# Side-chain replacements in a minibinder against a peptidase M15A domain protein

The target is Peptidase M15A C-terminal domain-containing protein.

Target sequence: MYKCKHFKIQELVTPQMHAAWGERCWSLFDDRLLRTLDALRERFGPCTINDWSWGGSFKYSGFRDENFYGSTQKYLDSRSQHKYGRAADCKFRNHTADQVRKYILENPEEFPYVKFIECSPLANGTSMSWVHIDVRNSEDVQCWSPKEGFIDADEVIRRKL

Starting minibinder: MEEEDKKRLIKYLKELVKDENASDDIKKESRKLIKKLKSGEIKAFYDVLEELEKAPMHVRNKIMIWLSENFGVSPH

Predicted structure:
């Protein structure tokens, strides 16, 4: 069981899961995601996933439990990788989201487990200000924008998406 | 959804309703969300996202961006 070097478990789970499971919450995650989060933190510096444990409002940027969905059936029906401990939404203090996405795509040996990246443009044509990555079961890295659907990684890099 | 989070969301939606630069669609959908939040019809962040999927795309994206920036929830 991997535990992050640069994140406390409260930064990755909901208040309810932390209250129920404490440090056992590390077992909710795919080790590949956790290793990726540490690599990102080492490369890019301060990174916010959840901030509820120090007074913020972010509770669902890592693991998503039934409280995110409001019902057991909606939770069971969801296919979000956040539900499986394989995704995180990250905000970096010192880098823009497009800078981080570009670097990940240019350096696959440093981030070998990233298989899905959401990218700009959003459906209204503007930039996506967070970094969504996940380690889902895919052979190749996929990049997807709300406006354009799937986009080749080379285009994401060239256009700074 | 915790009560403090609901209050913050409602405050934002009320600001959209009063924003002279907001489209009629943004104002209409914001008023609809406020009503559903106050009545308890919408209880969780996922309910908000489902409701936004029914809204015009420019409304959905504007409010979803704010949710991501203020609550750290993504549309997917």
């Amino acid at each position: 069981m991997y535990k992050c070097k640069h994140f406390k478990i409260q930064e990755l789970v909901t208040p309810q899961m932390h209250a129920a499971w404490g440090e056992r919450c590390w077992s909710l995650f795919d080790d590949r995601l956790l290793r990726t989060l540490d690599a990102l933190r080492e490369r890019f510096g301060p990174c916010t996933i959840n901030d509820w444990s120090w007074g913020g409002s972010f509770k669902y940027s890592g693991f998503r439990d039934e409280n995110f969905y409001g019902s057991t059936q909606k939770y069971l029906d969801s296919r979000s990788q956040h539900k499986y401990g394989r995704a995180a939404d990250c905000k970096f203090r010192n880098h823009t989201a497009d800078q981080v996405r570009k670097y990940i795509l240019e350096n696959p040996e440093e981030f070998p487990y990233v298989k899905f990246i959401e990218c700009s443009p959003l459906a209204n044509g503007t930039s996506m200000s967070w970094v969504h990555i996940d380690v889902r079961n895919s052979e190749d890295v996929q990049c997807w924008s709300p406006k354009e659907g799937f986009i080749d990684a080379d285009e994401v890099i060239r256009r700074k998406l | 959804m915790e009560e403090e989070d609901k209050k913050r969301l409602i405050k934002y939606l009320k600001e959209l309703v009063k924003d002279e630069n907001a489209s009629d669609d943004i104002k209409k959908e914001s008023r609809k969300l406020i009503k559903k939040l106050k009545s308890g019809e919408i209880k969780a962040f996922y309910d908000v996202l489902e409701e936004l999927e029914k809204a015009p795309m420019h409304v959905r994206n504007k409010i979803m961006i704010w949710l991501s920036e203020n609550f750290g929830v993504s549309p997917h």

All structures and binding outcomes here are computed predictions, with no affinity measurements behind them.

## 1. Phe45Gln

What happens when Phe45Gln puts an amide in place of a ring in helix 3 of the starting binder?

Result: The mutant is predicted to bind more weakly, so the starting design remains the current lead. Phe45 rests against the target's Tyr60 and Phe68, whereas the glutamine mutant cannot be placed reliably. A polar side chain is probably a poor partner for these aromatic rings.

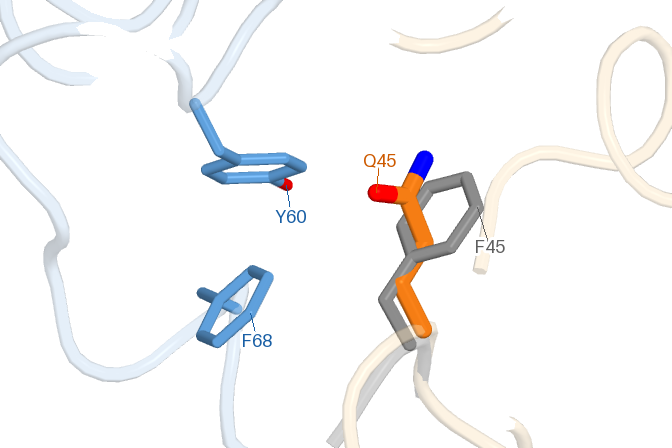
Phe45Gln beside target Tyr60 and Phe68, with the old side chain gray, the new one orange and target residues blue. In every panel, a dashed line is a polar contact in that particular model; some don't hold up in repeat predictions, and the text doesn't count them.

## 2. Ala44Glu and Val73Phe

How does the binder fare with two loop replacements, Ala44Glu and Val73Phe?

Result: It is a poorer predicted binder, and neither is kept. Ala44 only grazes the target from Asn67 to Gly70, while Val73 sits against target Tyr60 and Phe68. The mutant's binding geometry is uncertain. Phenylalanine may crowd the aromatic patch, but the new charge at position 44 could also be responsible.

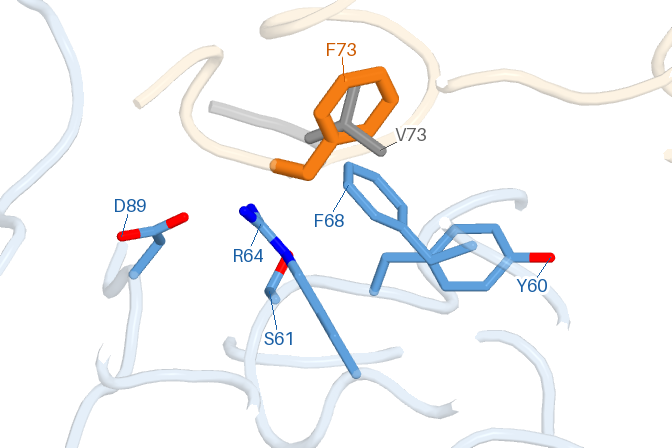
Val73Phe with target Tyr60, Ser61, Arg64, Phe68 and Asp89.

## 3. Val73Gln

What does Val73Gln, in the binder's C-terminal loop, do by itself?

Result: This replacement is predicted to impair binding and is dropped. Valine offers a compact, nonpolar surface to target Tyr60 and Phe68, and no dependable complex emerges with glutamine. A preference for a small hydrophobic residue would fit both this mutant and the previous one.

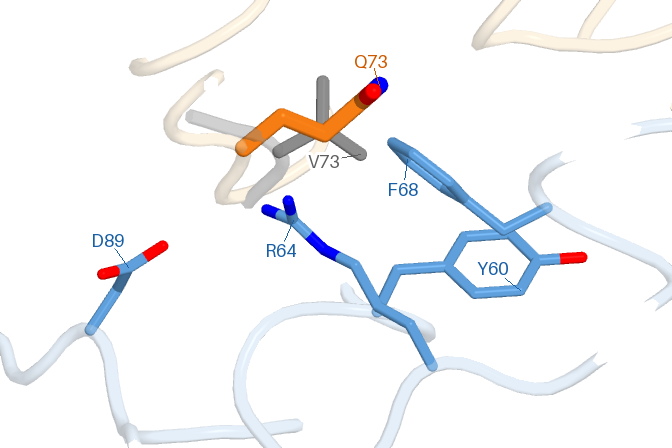
Val73Gln among target Tyr60, Arg64, Phe68 and Asp89.

## 4. Ser74Lys and Pro75Phe

Farther along that loop, what is the effect of Ser74Lys with Pro75Phe?

Result: Predicted binding is about the same, and the current lead stays. Ser74 hydrogen-bonds to target Asp89 and lies against Trp130; lysine touches both but lacks the bond. Position 75 trades a faint contact with target Trp130 for one with Arg64.

Elsewhere, binder His76 gains a backbone hydrogen bond to target Arg64, while binder Gly72 loses its own to Ser61. The binder's Met57 and Val73 also part from target Ala123 and Tyr60, respectively. These gains and losses may roughly cancel.

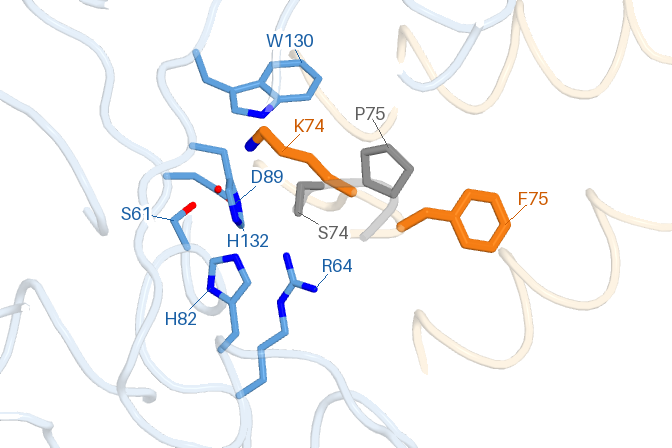
Ser74Lys and Pro75Phe with target residues including Arg64, Asp89 and Trp130.

## 5. Ala44Gly and Ser74Met

How do the loop replacements Ala44Gly and Ser74Met perform together?

Result: By the model, this mutant is less likely to bind, and it is set aside. It has no trustworthy placement on the target. Methionine cannot reproduce serine's hydrogen bond to target Asp89, yet the previous mutant lost that bond without a net penalty. Glycine may loosen the loop before helix 3, but neither replacement can be singled out.

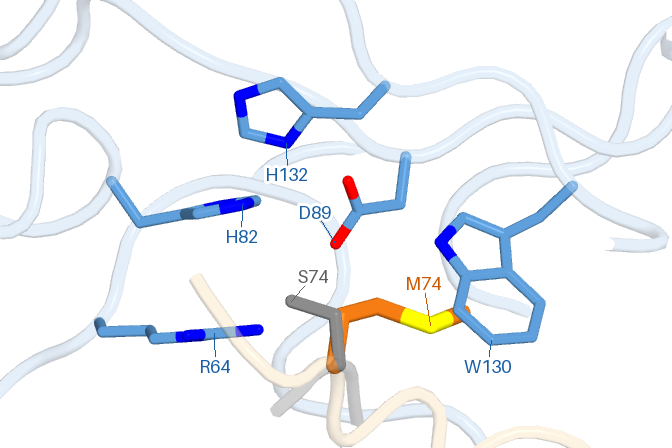
Ser74Met near target Arg64, His82, Asp89, Trp130 and His132.

## 6. Tyr46Met

What follows when Tyr46Met exchanges a ring in helix 3 for a flexible, nonpolar chain?

Result: Predicted binding is essentially unchanged, and the replacement is not adopted. Methionine preserves tyrosine's packing against target Phe68 and Tyr69, along with the main-chain hydrogen bond to Phe68. Its contact with target Lys74 lapses, as does that of binder Met57 with target Ala123. Hydrophobic bulk appears to do most of the ring's job.

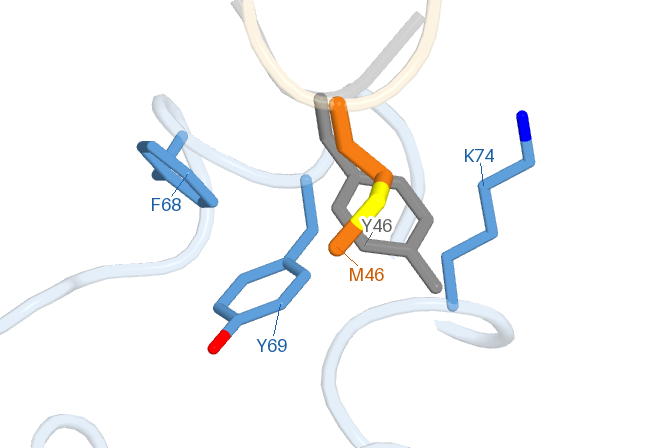
Tyr46Met beside target Phe68, Tyr69 and Lys74.

## 7. Ala44Lys and Tyr46Gln

How does Tyr46Gln fare when Ala44Lys accompanies it in the preceding loop?

Result: The pair makes a poorer predicted binder and is discarded. The modelled complex is too uncertain to show new contacts. Glutamine resembles methionine in size but is polar, so it may cover target Phe68 and Tyr69 less well. Lysine, replacing an alanine at the fringe of the interface, could contribute too.

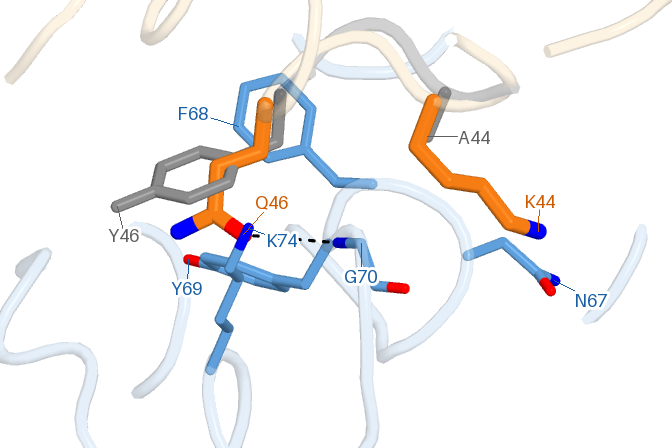
Tyr46Gln and Ala44Lys with target Asn67, Phe68, Tyr69, Gly70 and Lys74.

## 8. Phe71Trp

At the end of binder helix 4, what does the larger ring of Phe71Trp do?

Result: Weaker binding is predicted, so phenylalanine stays. Phe71 leans on Ser57 in a target loop, while the tryptophan mutant finds no convincing bound arrangement. The fused indole ring may be too wide for this spot.

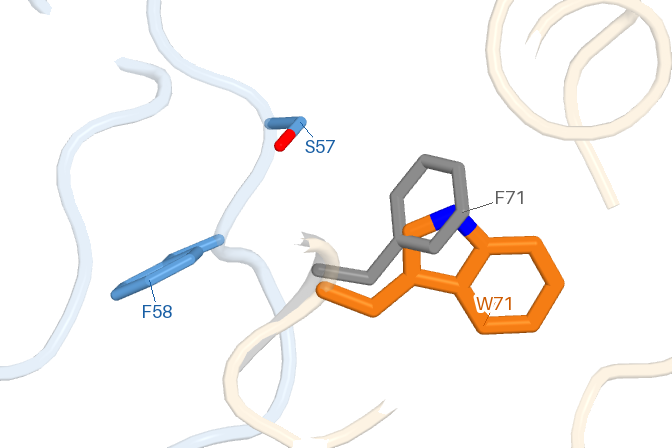
Phe71Trp next to target Ser57 and Phe58.

## 9. Tyr46Lys

What if Tyr46Lys brings a positive charge into helix 3?

Result: The model makes this mutant less likely to bind, and tyrosine is retained. Tyr46 contacts target Phe68, Tyr69 and Lys74; where lysine would sit is unresolved. Its charge plausibly suits neither the nonpolar surface nor nearby Lys74. Taken with the methionine and glutamine mutants, this suggests that position 46 needs hydrophobic character.

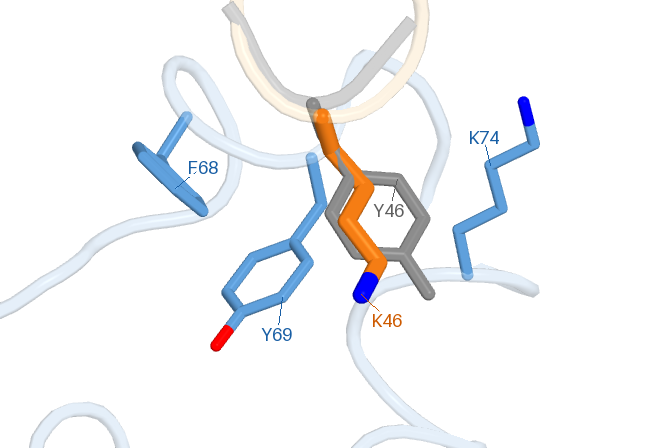
Tyr46Lys with target Phe68, Tyr69 and Lys74.

## 10. Met57Pro

How does the binder respond to Met57Pro, near the start of helix 4?

Result: It is predicted to bind far more tightly, and this mutant becomes the current lead. Methionine lay against target Ala123, whereas proline only brushes Ala123 and Asn124. One turn along the helix, binder Asn61 leaves Ala123, settles against target Leu122 and hydrogen-bonds to Asn124.

Proline's own contacts hardly explain so large a gain. It restricts the backbone and is often accommodated in a helix's first turn, so it may help position helix 4 against this target loop.

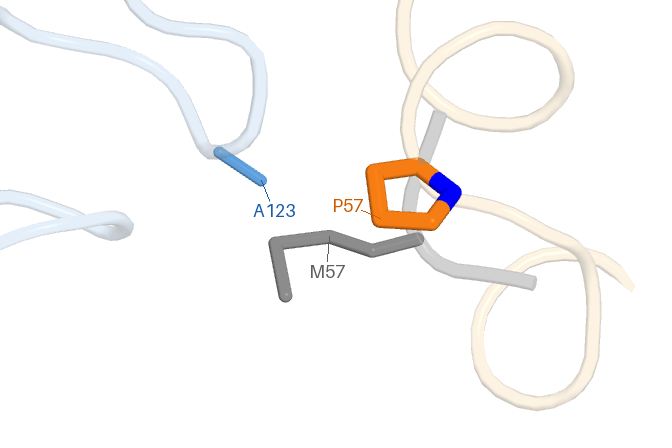
Met57Pro beside target Ala123.

## 11. Arg60Tyr and Phe71Ile

With Pro57 in place, what comes of Arg60Tyr and Phe71Ile, both in helix 4?

Result: This is a far poorer predicted binder, and both replacements are rejected. Arg60 had a marginal contact with target Ala123, and tyrosine makes no lasting contact. Isoleucine merely skims target Ser57, Phe58 and Lys59, where phenylalanine rested on Ser57. Losing the flat ring may matter, as may placing a beta-branched residue in a helix, but the share due to Arg60Tyr is unknown.

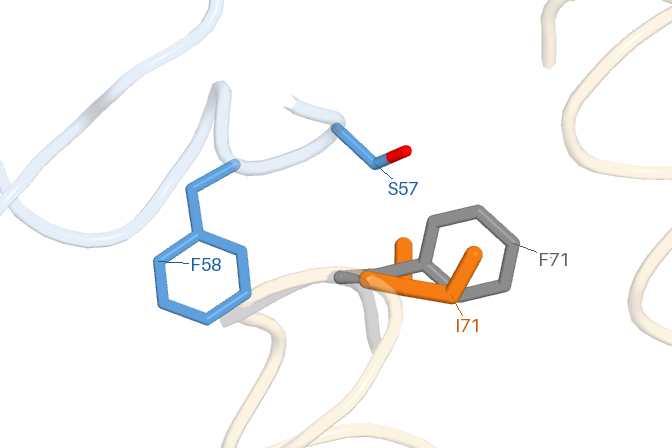
Phe71Ile near target Ser57 and Phe58.

## 12. Ser74Trp and His76Lys

What do Ser74Trp and His76Lys do in the binder's tail?

Result: Together they are predicted to impair binding, leaving the current lead in place. In that lead, Ser74 hydrogen-bonds to target Arg64 and Asp89. Tryptophan gives up those side-chain bonds, keeps a backbone bond to Arg64 and contact with Trp130, and reaches target Leu122. Lys76 still lies against target Glu118 and Trp144 but lacks the backbone hydrogen bonds that His76 made to Arg64 and Ser80.

Binder Leu49 also loses target Phe68, and binder Asn61 returns to Ala123, giving up its Leu122 contact and Asn124 bond. The altered tail may shift the whole binder, though neither replacement is tested alone.

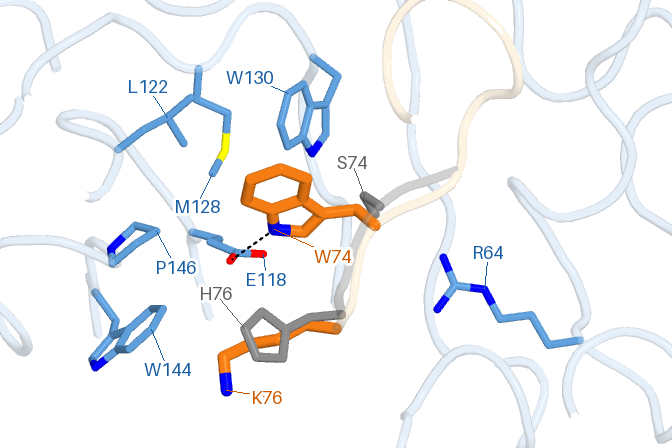
His76Lys and Ser74Trp with target residues including Arg64, Glu118, Leu122, Trp130 and Trp144.

## 13. His58Asp

What is the effect of His58Asp, next to Pro57 in helix 4?

Result: The mutant is a better predicted binder and takes over as the current lead. Histidine had no persistent contact with the target, but aspartate hydrogen-bonds to target Asn124. A carboxylate is a good acceptor for an amide, which probably accounts for the gain. Negative charge near the helix's N-terminus may also stabilize it.

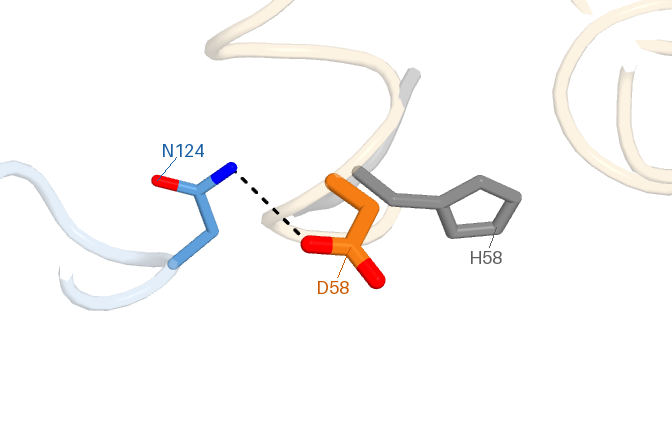
His58Asp beside target Asn124.

## 14. Ile65Leu and Ser68Asn

Later in helix 4, how do Ile65Leu and Ser68Asn fare?

Result: The pair is predicted to improve binding, and both join Pro57 and Asp58 in the current lead. Leucine meets target Leu122, as isoleucine did. Asparagine, like serine, hydrogen-bonds to target Lys91 and touches Trp130, although a backbone bond to Lys91 disappears. These contacts do not explain the gain. Leucine's greater helix propensity or a closer fit of either side chain might.

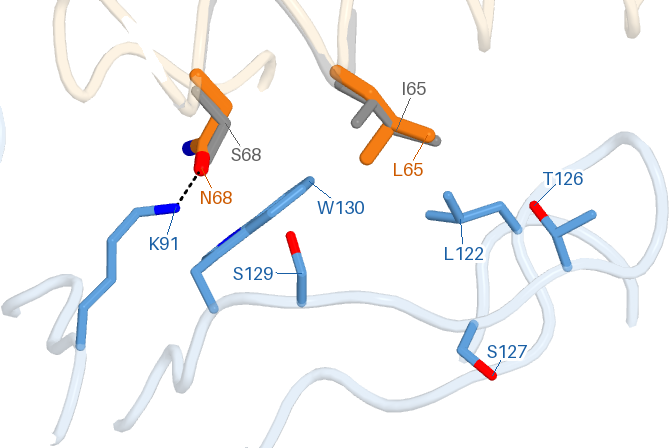
Ser68Asn and Ile65Leu with target residues including Lys91, Leu122 and Trp130.

## 15. Asp47Asn and Asn70Thr

What happens with Asp47Asn in helix 3 and Asn70Thr in helix 4?

Result: The mutant is predicted to bind about as well as the current lead, which is kept. Asp47 forms a salt bridge with target Lys74, while neutral asparagine only glances off Tyr69 and Lys74. Binder Glu50 gains packing against that lysine and may compensate. Position 70 stays in faint contact with target Ser57 and Phe58.

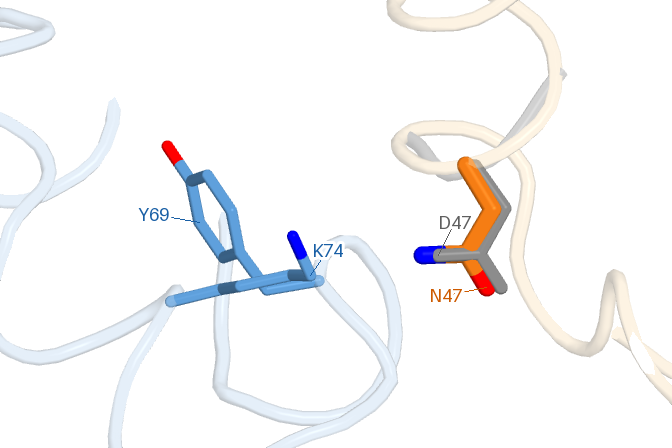
Asp47Asn near target Tyr69 and Lys74.

## 16. Phe71Tyr

What does Phe71Tyr do by adding a hydroxyl to the ring at the end of helix 4?

Result: Predicted binding hardly moves, and the replacement is not carried forward. Tyrosine rests on target Ser57 just as phenylalanine does. Binder Asn61 picks up a hydrogen bond to target Asn124 in this comparison, while binder Asp5 loses its salt bridge to target Lys59. A single six-membered ring seems to suit the site, with or without a hydroxyl.

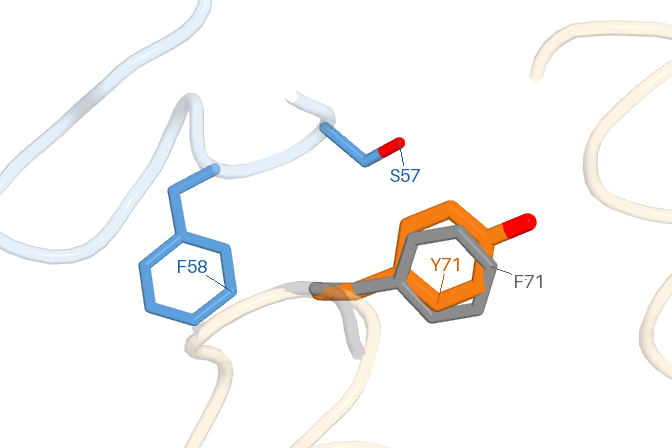
Phe71Tyr beside target Ser57 and Phe58.

## What this target wants from a binder

The best design overall carries Met57Pro, His58Asp, Ile65Leu and Ser68Asn. It is a far better predicted binder than the starting design, and its interface is modelled with confidence.

Final sequence: MEEEDKKRLIKYLKELVKDENASDDIKKESRKLIKKLKSGEIKAFYDVLEELEKAPPDVRNKIMLWLNENFGVSPH

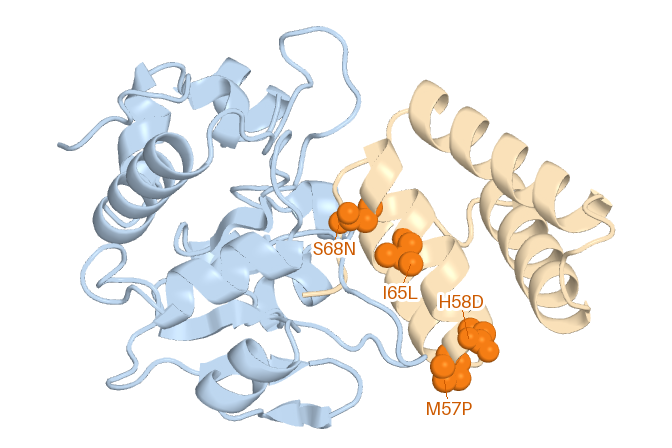
The final complex, with the target pale blue, the binder pale orange and side chains that differ from the start as orange spheres.

The predictions favor hydrophobic cover for the target's aromatic patch of Tyr60, Phe68 and Tyr69, supplied by binder Phe45, Tyr46, Leu49 and Val73. Methionine is tolerated at 46, but glutamine at 45 or 73 and lysine at 46 are disfavored. Nearby, binder Asp47 and Glu50 pair with target Lys74, although the charge at 47 appears dispensable.

All the predicted gains come from helix 4. Facing the target loop from Leu122 to Asn124, the model prefers proline at 57 and a hydrogen-bonding aspartate at 58, with binder Asn61 packed alongside. It also favors Leu65 and Asn68 as a pair, the first against target Leu122 and the second against Lys91 and Trp130. At 71 it accepts phenylalanine or tyrosine but disfavors tryptophan, and isoleucine fares badly in combination with Arg60Tyr.

In the tail, the predictions support keeping Gly72, Ser74 and His76, whose hydrogen bonds reach target Ser61, Arg64, Ser80 and Asp89. Large hydrophobic residues at 74 appear only in poorer predicted binders, though always with a second replacement, so the case for avoiding them is tentative.